Q: The target is the UPF0235 protein HUU18_09860 from Phycisphaerae: MGDKSGESRGDTRPGGCRIALRVVPGSRRDSIVGWLGERLKVKIAAPPQDGRANQGVIRLLARALGVSEKSVTIINGEHMPEKVVEIAGVDPAWARQRLEGEMSRG

The starting design is a nanobody, numbered sequentially along its chain: QVQLVESGGGLVQAEGSLRLSCLVSGDITFFAFMGWYRQAPGKQREFVARIFASGTINYADSVRGRFTISKDNSKKTLYLQMGSLQPEDTAVYYCRLKGDDDYWGQGTQVTVSS

How does it sit?

A: All structures and outcomes here are computed predictions, with no experiment behind them. From CDR1, the binder's F30 lies against target strand residues V33, G34, L36 and K41. Its A32, F33, R50 and F52 meet a target helix carrying E100, M103 and S104, while S54 and T56 in CDR2 hydrogen-bond to E100. From CDR3, D100 forms a salt bridge with target K41, and the binder's R96 hydrogen-bonds to the backbone of target G106.

Q: What does F52L do in CDR2?

A: It is predicted to destabilize the complex greatly. The phenylalanine rests against target E100 and M103, whereas the leucine mutant has no reliable placement. A flat ring may cover this helix in a way a branched chain cannot.

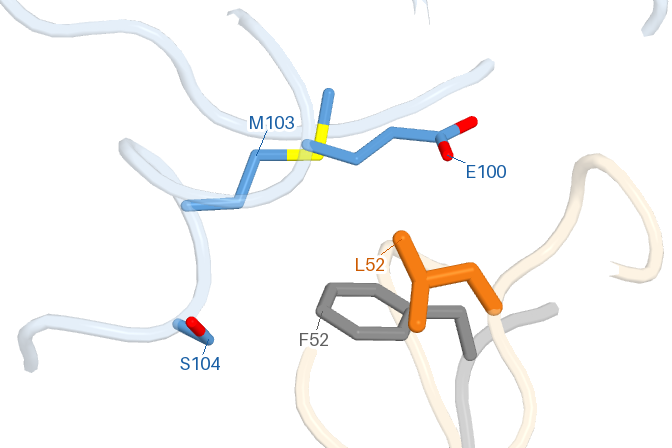
F52L near target E100, M103 and S104, with the old side chain gray, the new one orange and target residues blue. In every panel, a dashed line is a polar contact in that particular model; the text goes by what most predictions agree on, which may be fewer bonds.

Q: And F52H?

A: Predicted binding is reduced, and again the pose is uncertain. Histidine is flat but smaller and more polar, so a ring alone seems insufficient. The starting design remains the working design.

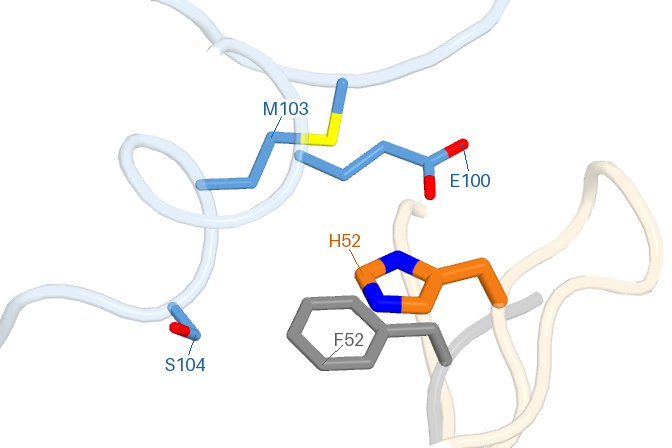
F52H beside target E100, M103 and S104.

Q: What about T29G, in CDR1?

A: This mutant is far superior by the score and becomes the working design. Threonine makes no consistent contact, and glycine only grazes target W35 and L36. The main changes lie elsewhere: the binder's F31 gains a backbone-to-backbone hydrogen bond with target W35, F52 reaches target S104, and S54 adds a backbone hydrogen bond to target E100. The F30 contact with V33 and the T56 bond to E100 are lost. Glycine's flexibility plausibly lets the loop settle against the target strand.

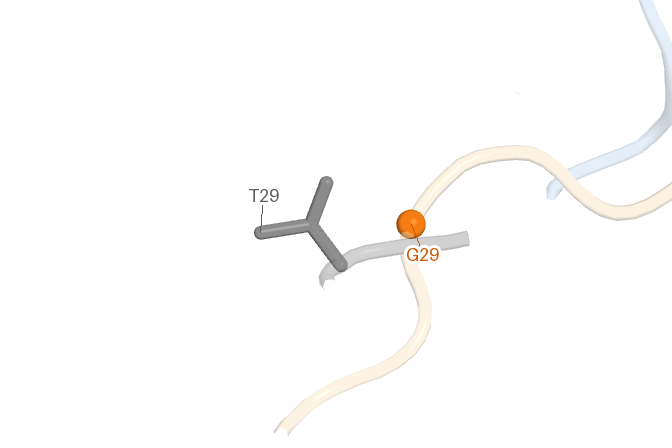
T29G, with no target residue close enough to draw.

Q: How does D100N fare in CDR3?

A: It is inferior by the score, so aspartate stays. The salt bridge with target K41 becomes a hydrogen bond. Since the two side chains are similar in shape, the negative charge is probably what counts.

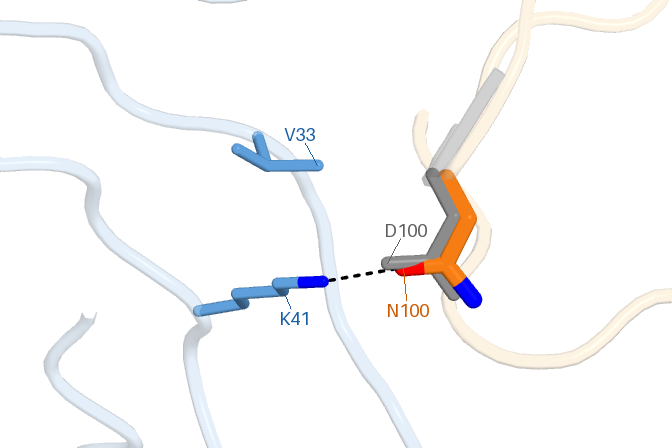
D100N with target V33 and K41.

Q: What happens with F33Y in CDR1?

A: Predicted binding is essentially unchanged, and the edit is not kept. Either ring lies against target S104. Elsewhere, S54 meets target R96 but loses its backbone bond to target E100, T56 regains its bond to E100, and the binder's D100 pairs with target K43. These rearrangements bring no net advantage.

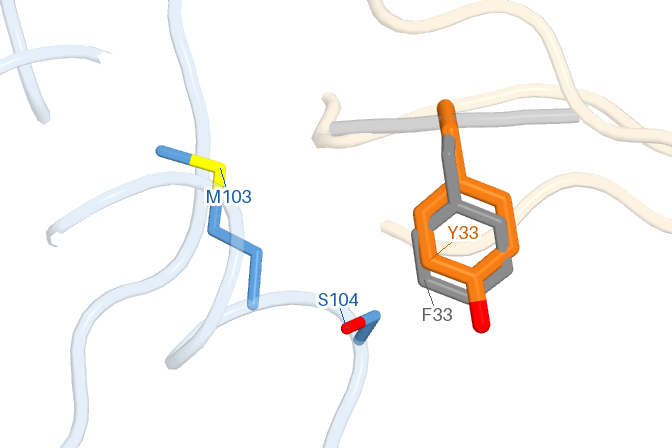
F33Y next to target M103 and S104.

Q: And G29F?

A: The complex is predicted to be strongly destabilized. Glycine's light touch on target W35 and L36 gives way to an uncertain pose. A bulky ring may crowd the loop or deny it a conformation glycine allows, so G29 stays.

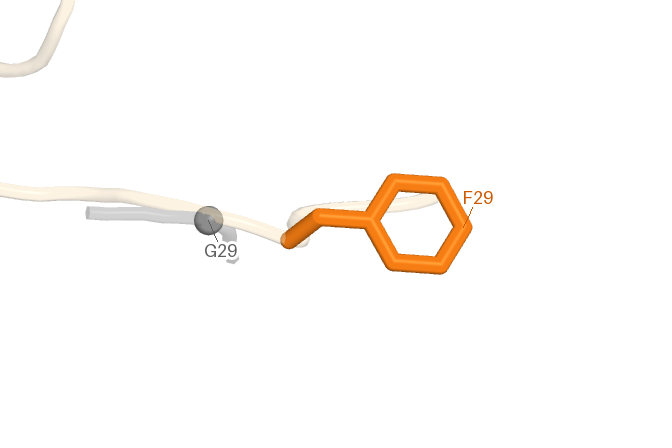
G29F, with no target residue within drawing range.

Q: What does F31L do, also in CDR1?

A: Predicted binding is improved, and the working design now carries T29G+F31L. Both residues make the same backbone hydrogen bond with target W35, so the contacts do not explain the gain. Leucine may simply fit the loop more comfortably.

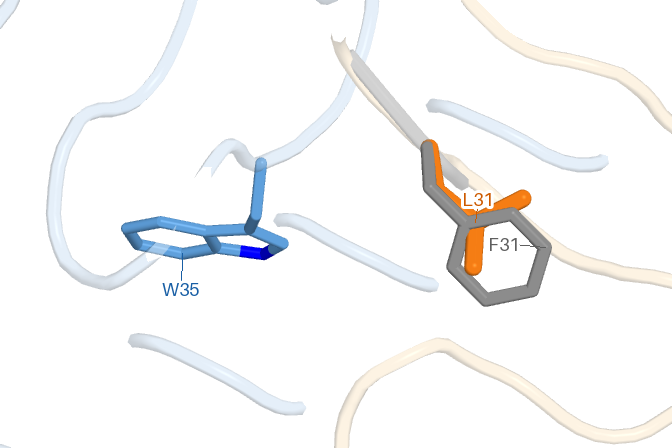
F31L alongside target W35.

Q: How about S54A in CDR2?

A: That mutant is inferior by the score and is set aside. Alanine keeps the contact with target R96 and the backbone bond to target E100, but loses serine's side-chain hydrogen bond to E100. A polar group appears useful here.

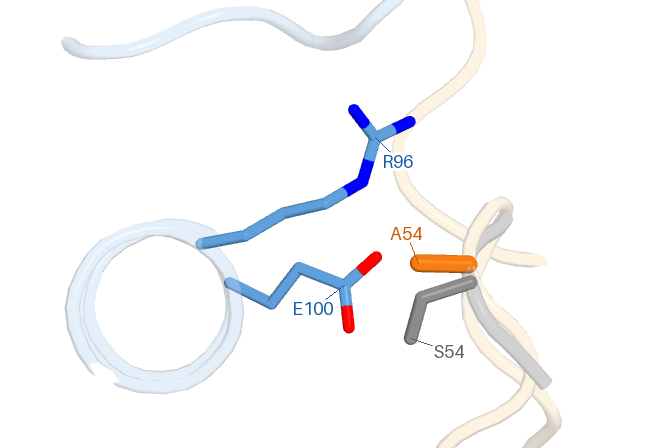
S54A with target R96 and E100.

Q: And S54H?

A: It is predicted to stabilize the complex, making the working design T29G+F31L+S54H. Histidine gives up both of serine's bonds to target E100. It instead lies against target W35 and R96, and hydrogen-bonds to that arginine and to the backbone of target G37. The binder's T56 gains packing against E100, while F30 loses contact with target R39. A polar ring seems well suited to bridging the target's strand, loop and helix.

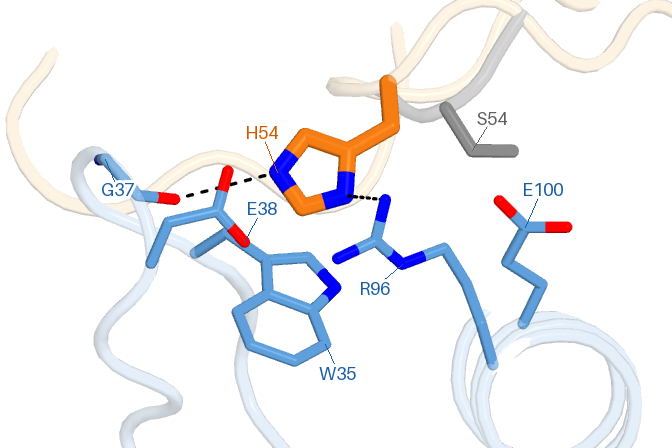
S54H among target W35, G37, E38, R96 and E100.

Q: What about T56H, two residues along?

A: Predicted binding is sharply reduced, so threonine stays. It both touches and hydrogen-bonds to target E100, whereas histidine finds no lasting partner. The binder shifts, and H54 loses its bond to target G37. The larger ring may not fit where threonine does.

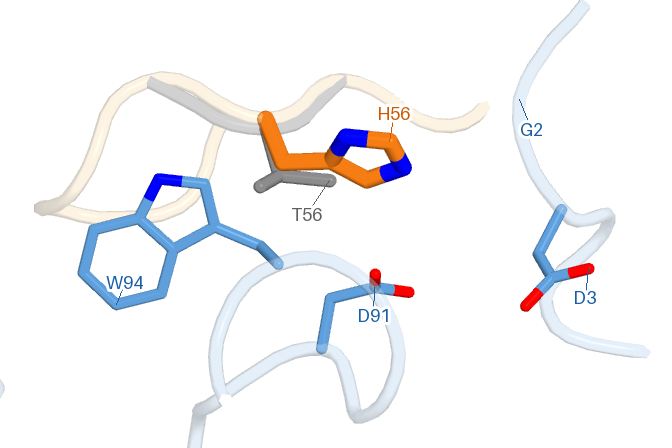
T56H with target G2, D3, D91 and W94, the old binder laid onto the new pose.

Q: What does G99T do in CDR3?

A: It is predicted to destabilize the complex and is dropped. Both residues just brush target V33. The mutant even adds an F30 contact with target R39 and a salt bridge from the binder's D100 to target K43, so the contacts do not account for the loss.

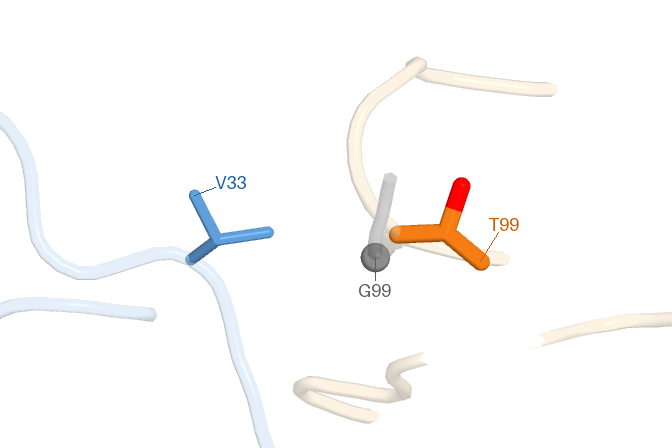
G99T near target V33.

Q: How does F52Y compare?

A: It is far inferior by the score, and F52 stays. In the working design, phenylalanine lies against target E100 and S104; with tyrosine, no dependable pose emerges. The added hydroxyl may lack room against the helix. Together with leucine and histidine, this suggests a close requirement for phenylalanine's size and nonpolar face.

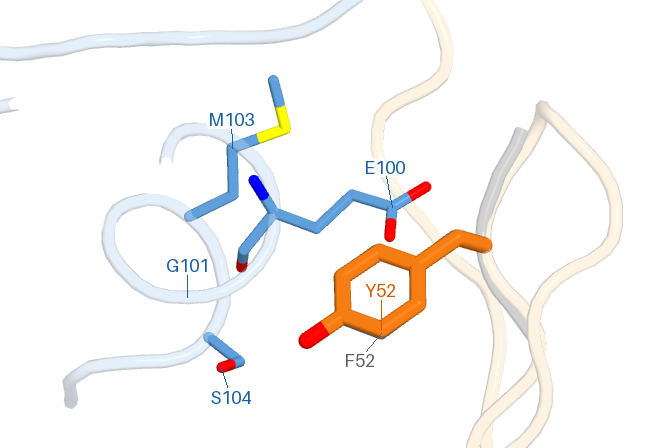
F52Y laid onto the earlier design's pose, with target E100, G101, M103 and S104.

Q: And F30Y, in CDR1?

A: Predicted binding is about the same, and the working design keeps phenylalanine. Both rings cover target R22, G34, W35, L36 and K41. The hydroxyl seems to be accommodated without adding anything.

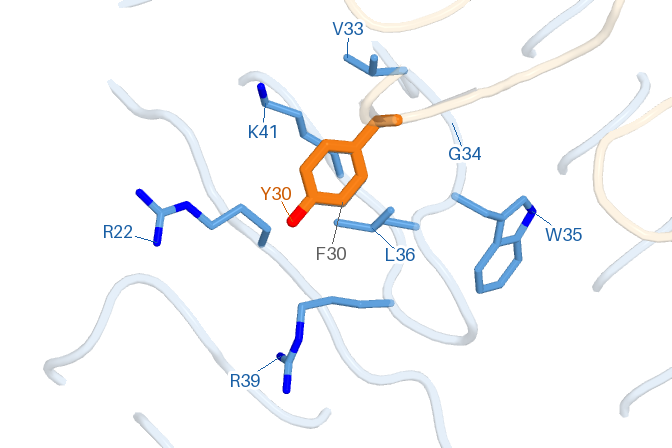
F30Y over target R22, V33, G34, W35, L36, R39 and K41.

Q: What happens with G99D?

A: A large destabilization is predicted, so G99 stays. Aspartate only skims target V33, as glycine does, and the binder's D100 gains packing against target K41. Again the contacts offer no explanation. Since threonine also loses ground, the loop may need glycine's backbone freedom.

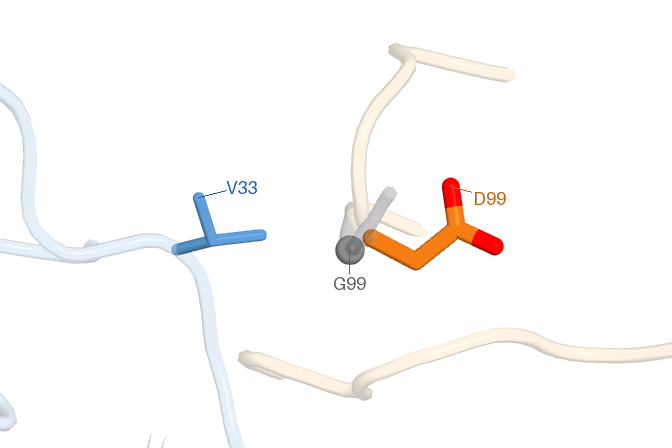
G99D close to target V33.

Q: What about L31I?

A: Predicted binding is greatly reduced, and leucine is retained. Its backbone bonds to target W35, but the isoleucine mutant cannot be placed with confidence. Unlike leucine and phenylalanine, isoleucine branches right beside the backbone, which could disturb the loop shape that bond needs.

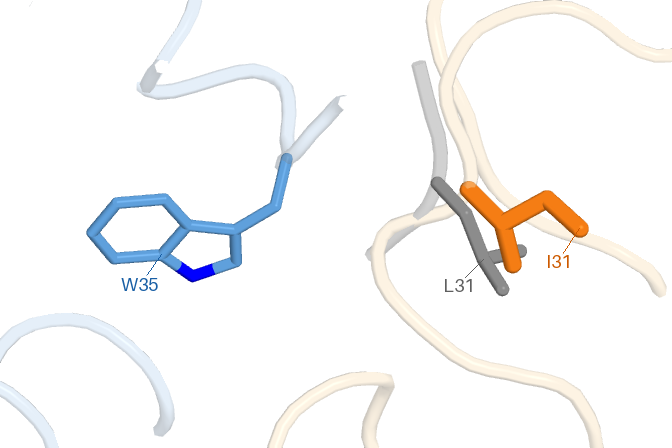
L31I laid onto the earlier design's pose, with target W35.

Q: How does F30W fare?

A: It is about level by the score and is not adopted. Tryptophan keeps target R22, W35, L36 and K41, leaves G34, and reaches R39 and L40, while the binder's D100 gains packing against K41. This patch appears to accept various aromatic rings without rewarding extra size.

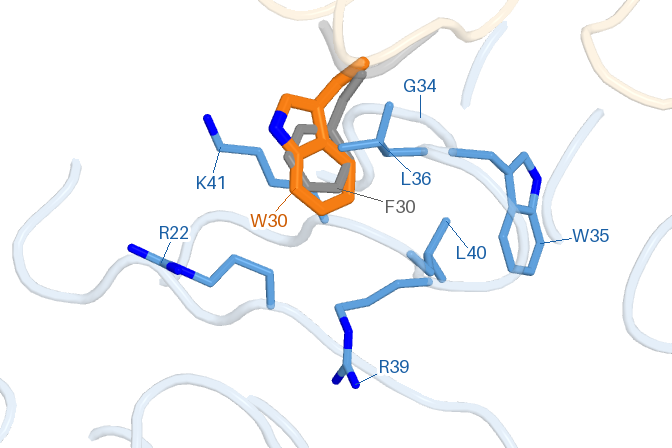
F30W over target R22, G34, W35, L36, R39, L40 and K41.

Q: And G29P?

A: It is predicted to destabilize the complex severely, so glycine stays. Proline grazes target W35 and L36 too, but the binder's F33 loses target S104, H54 loses its bond to target G37, and T56 no longer packs against target E100. A rigid backbone here may pull the binder out of alignment, consistent with glycine outperforming threonine and phenylalanine as well.

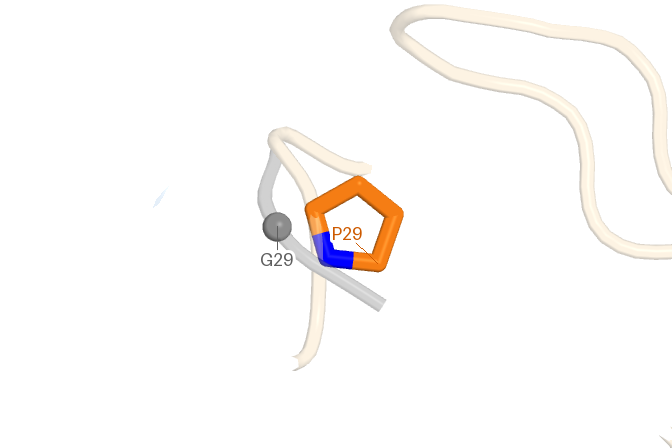
G29P, with no target residue near enough to show.

Q: Which design is best overall?

A: T29G+F31L+S54H, which is far superior to the start by the score and has a confidently predicted interface: QVQLVESGGGLVQAEGSLRLSCLVSGDIGFLAFMGWYRQAPGKQREFVARIFAHGTINYADSVRGRFTISKDNSKKTLYLQMGSLQPEDTAVYYCRLKGDDDYWGQGTQVTVSS

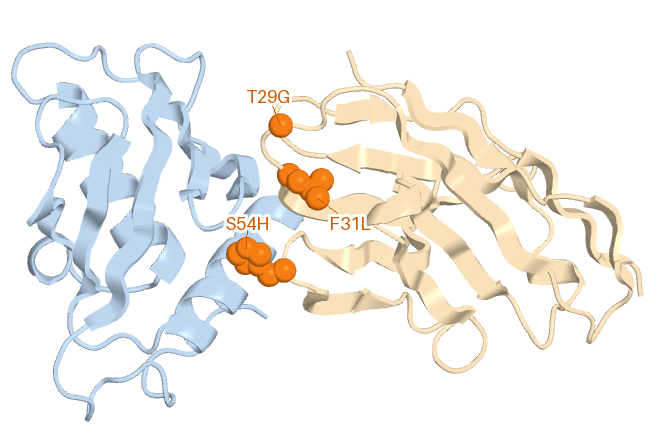
The whole final complex, with the target pale blue, the binder pale orange and the side chains changed by T29G+F31L+S54H as orange spheres.

Q: What does this target want from a binder?

A: The predictions favor a binder that holds both the strand around target W35 and the helix from target R96 to S104. On the strand side, they favor an aromatic ring at binder position 30, where phenylalanine, tyrosine and tryptophan do about equally well. Leucine is preferred at 31, whose backbone bonds to W35, and a negative charge at 100, facing target K41.

On the helix side, they favor phenylalanine at binder position 52, a small hydrogen-bonding threonine at 56, and histidine at 54 to link target W35, G37 and R96. Position 33 accepts phenylalanine or tyrosine. The binder's A32, R50 and A53 also touch the target, but their preferences are untested.

Glycine is favored at binder positions 29 and 99 although it hardly meets the target, probably because loop shape matters there. The predictions argue against bulk or rigidity at 29, threonine or aspartate at 99, isoleucine at 31, even close relatives of phenylalanine at 52, alanine at 54, histidine at 56, and removing the charge at 100.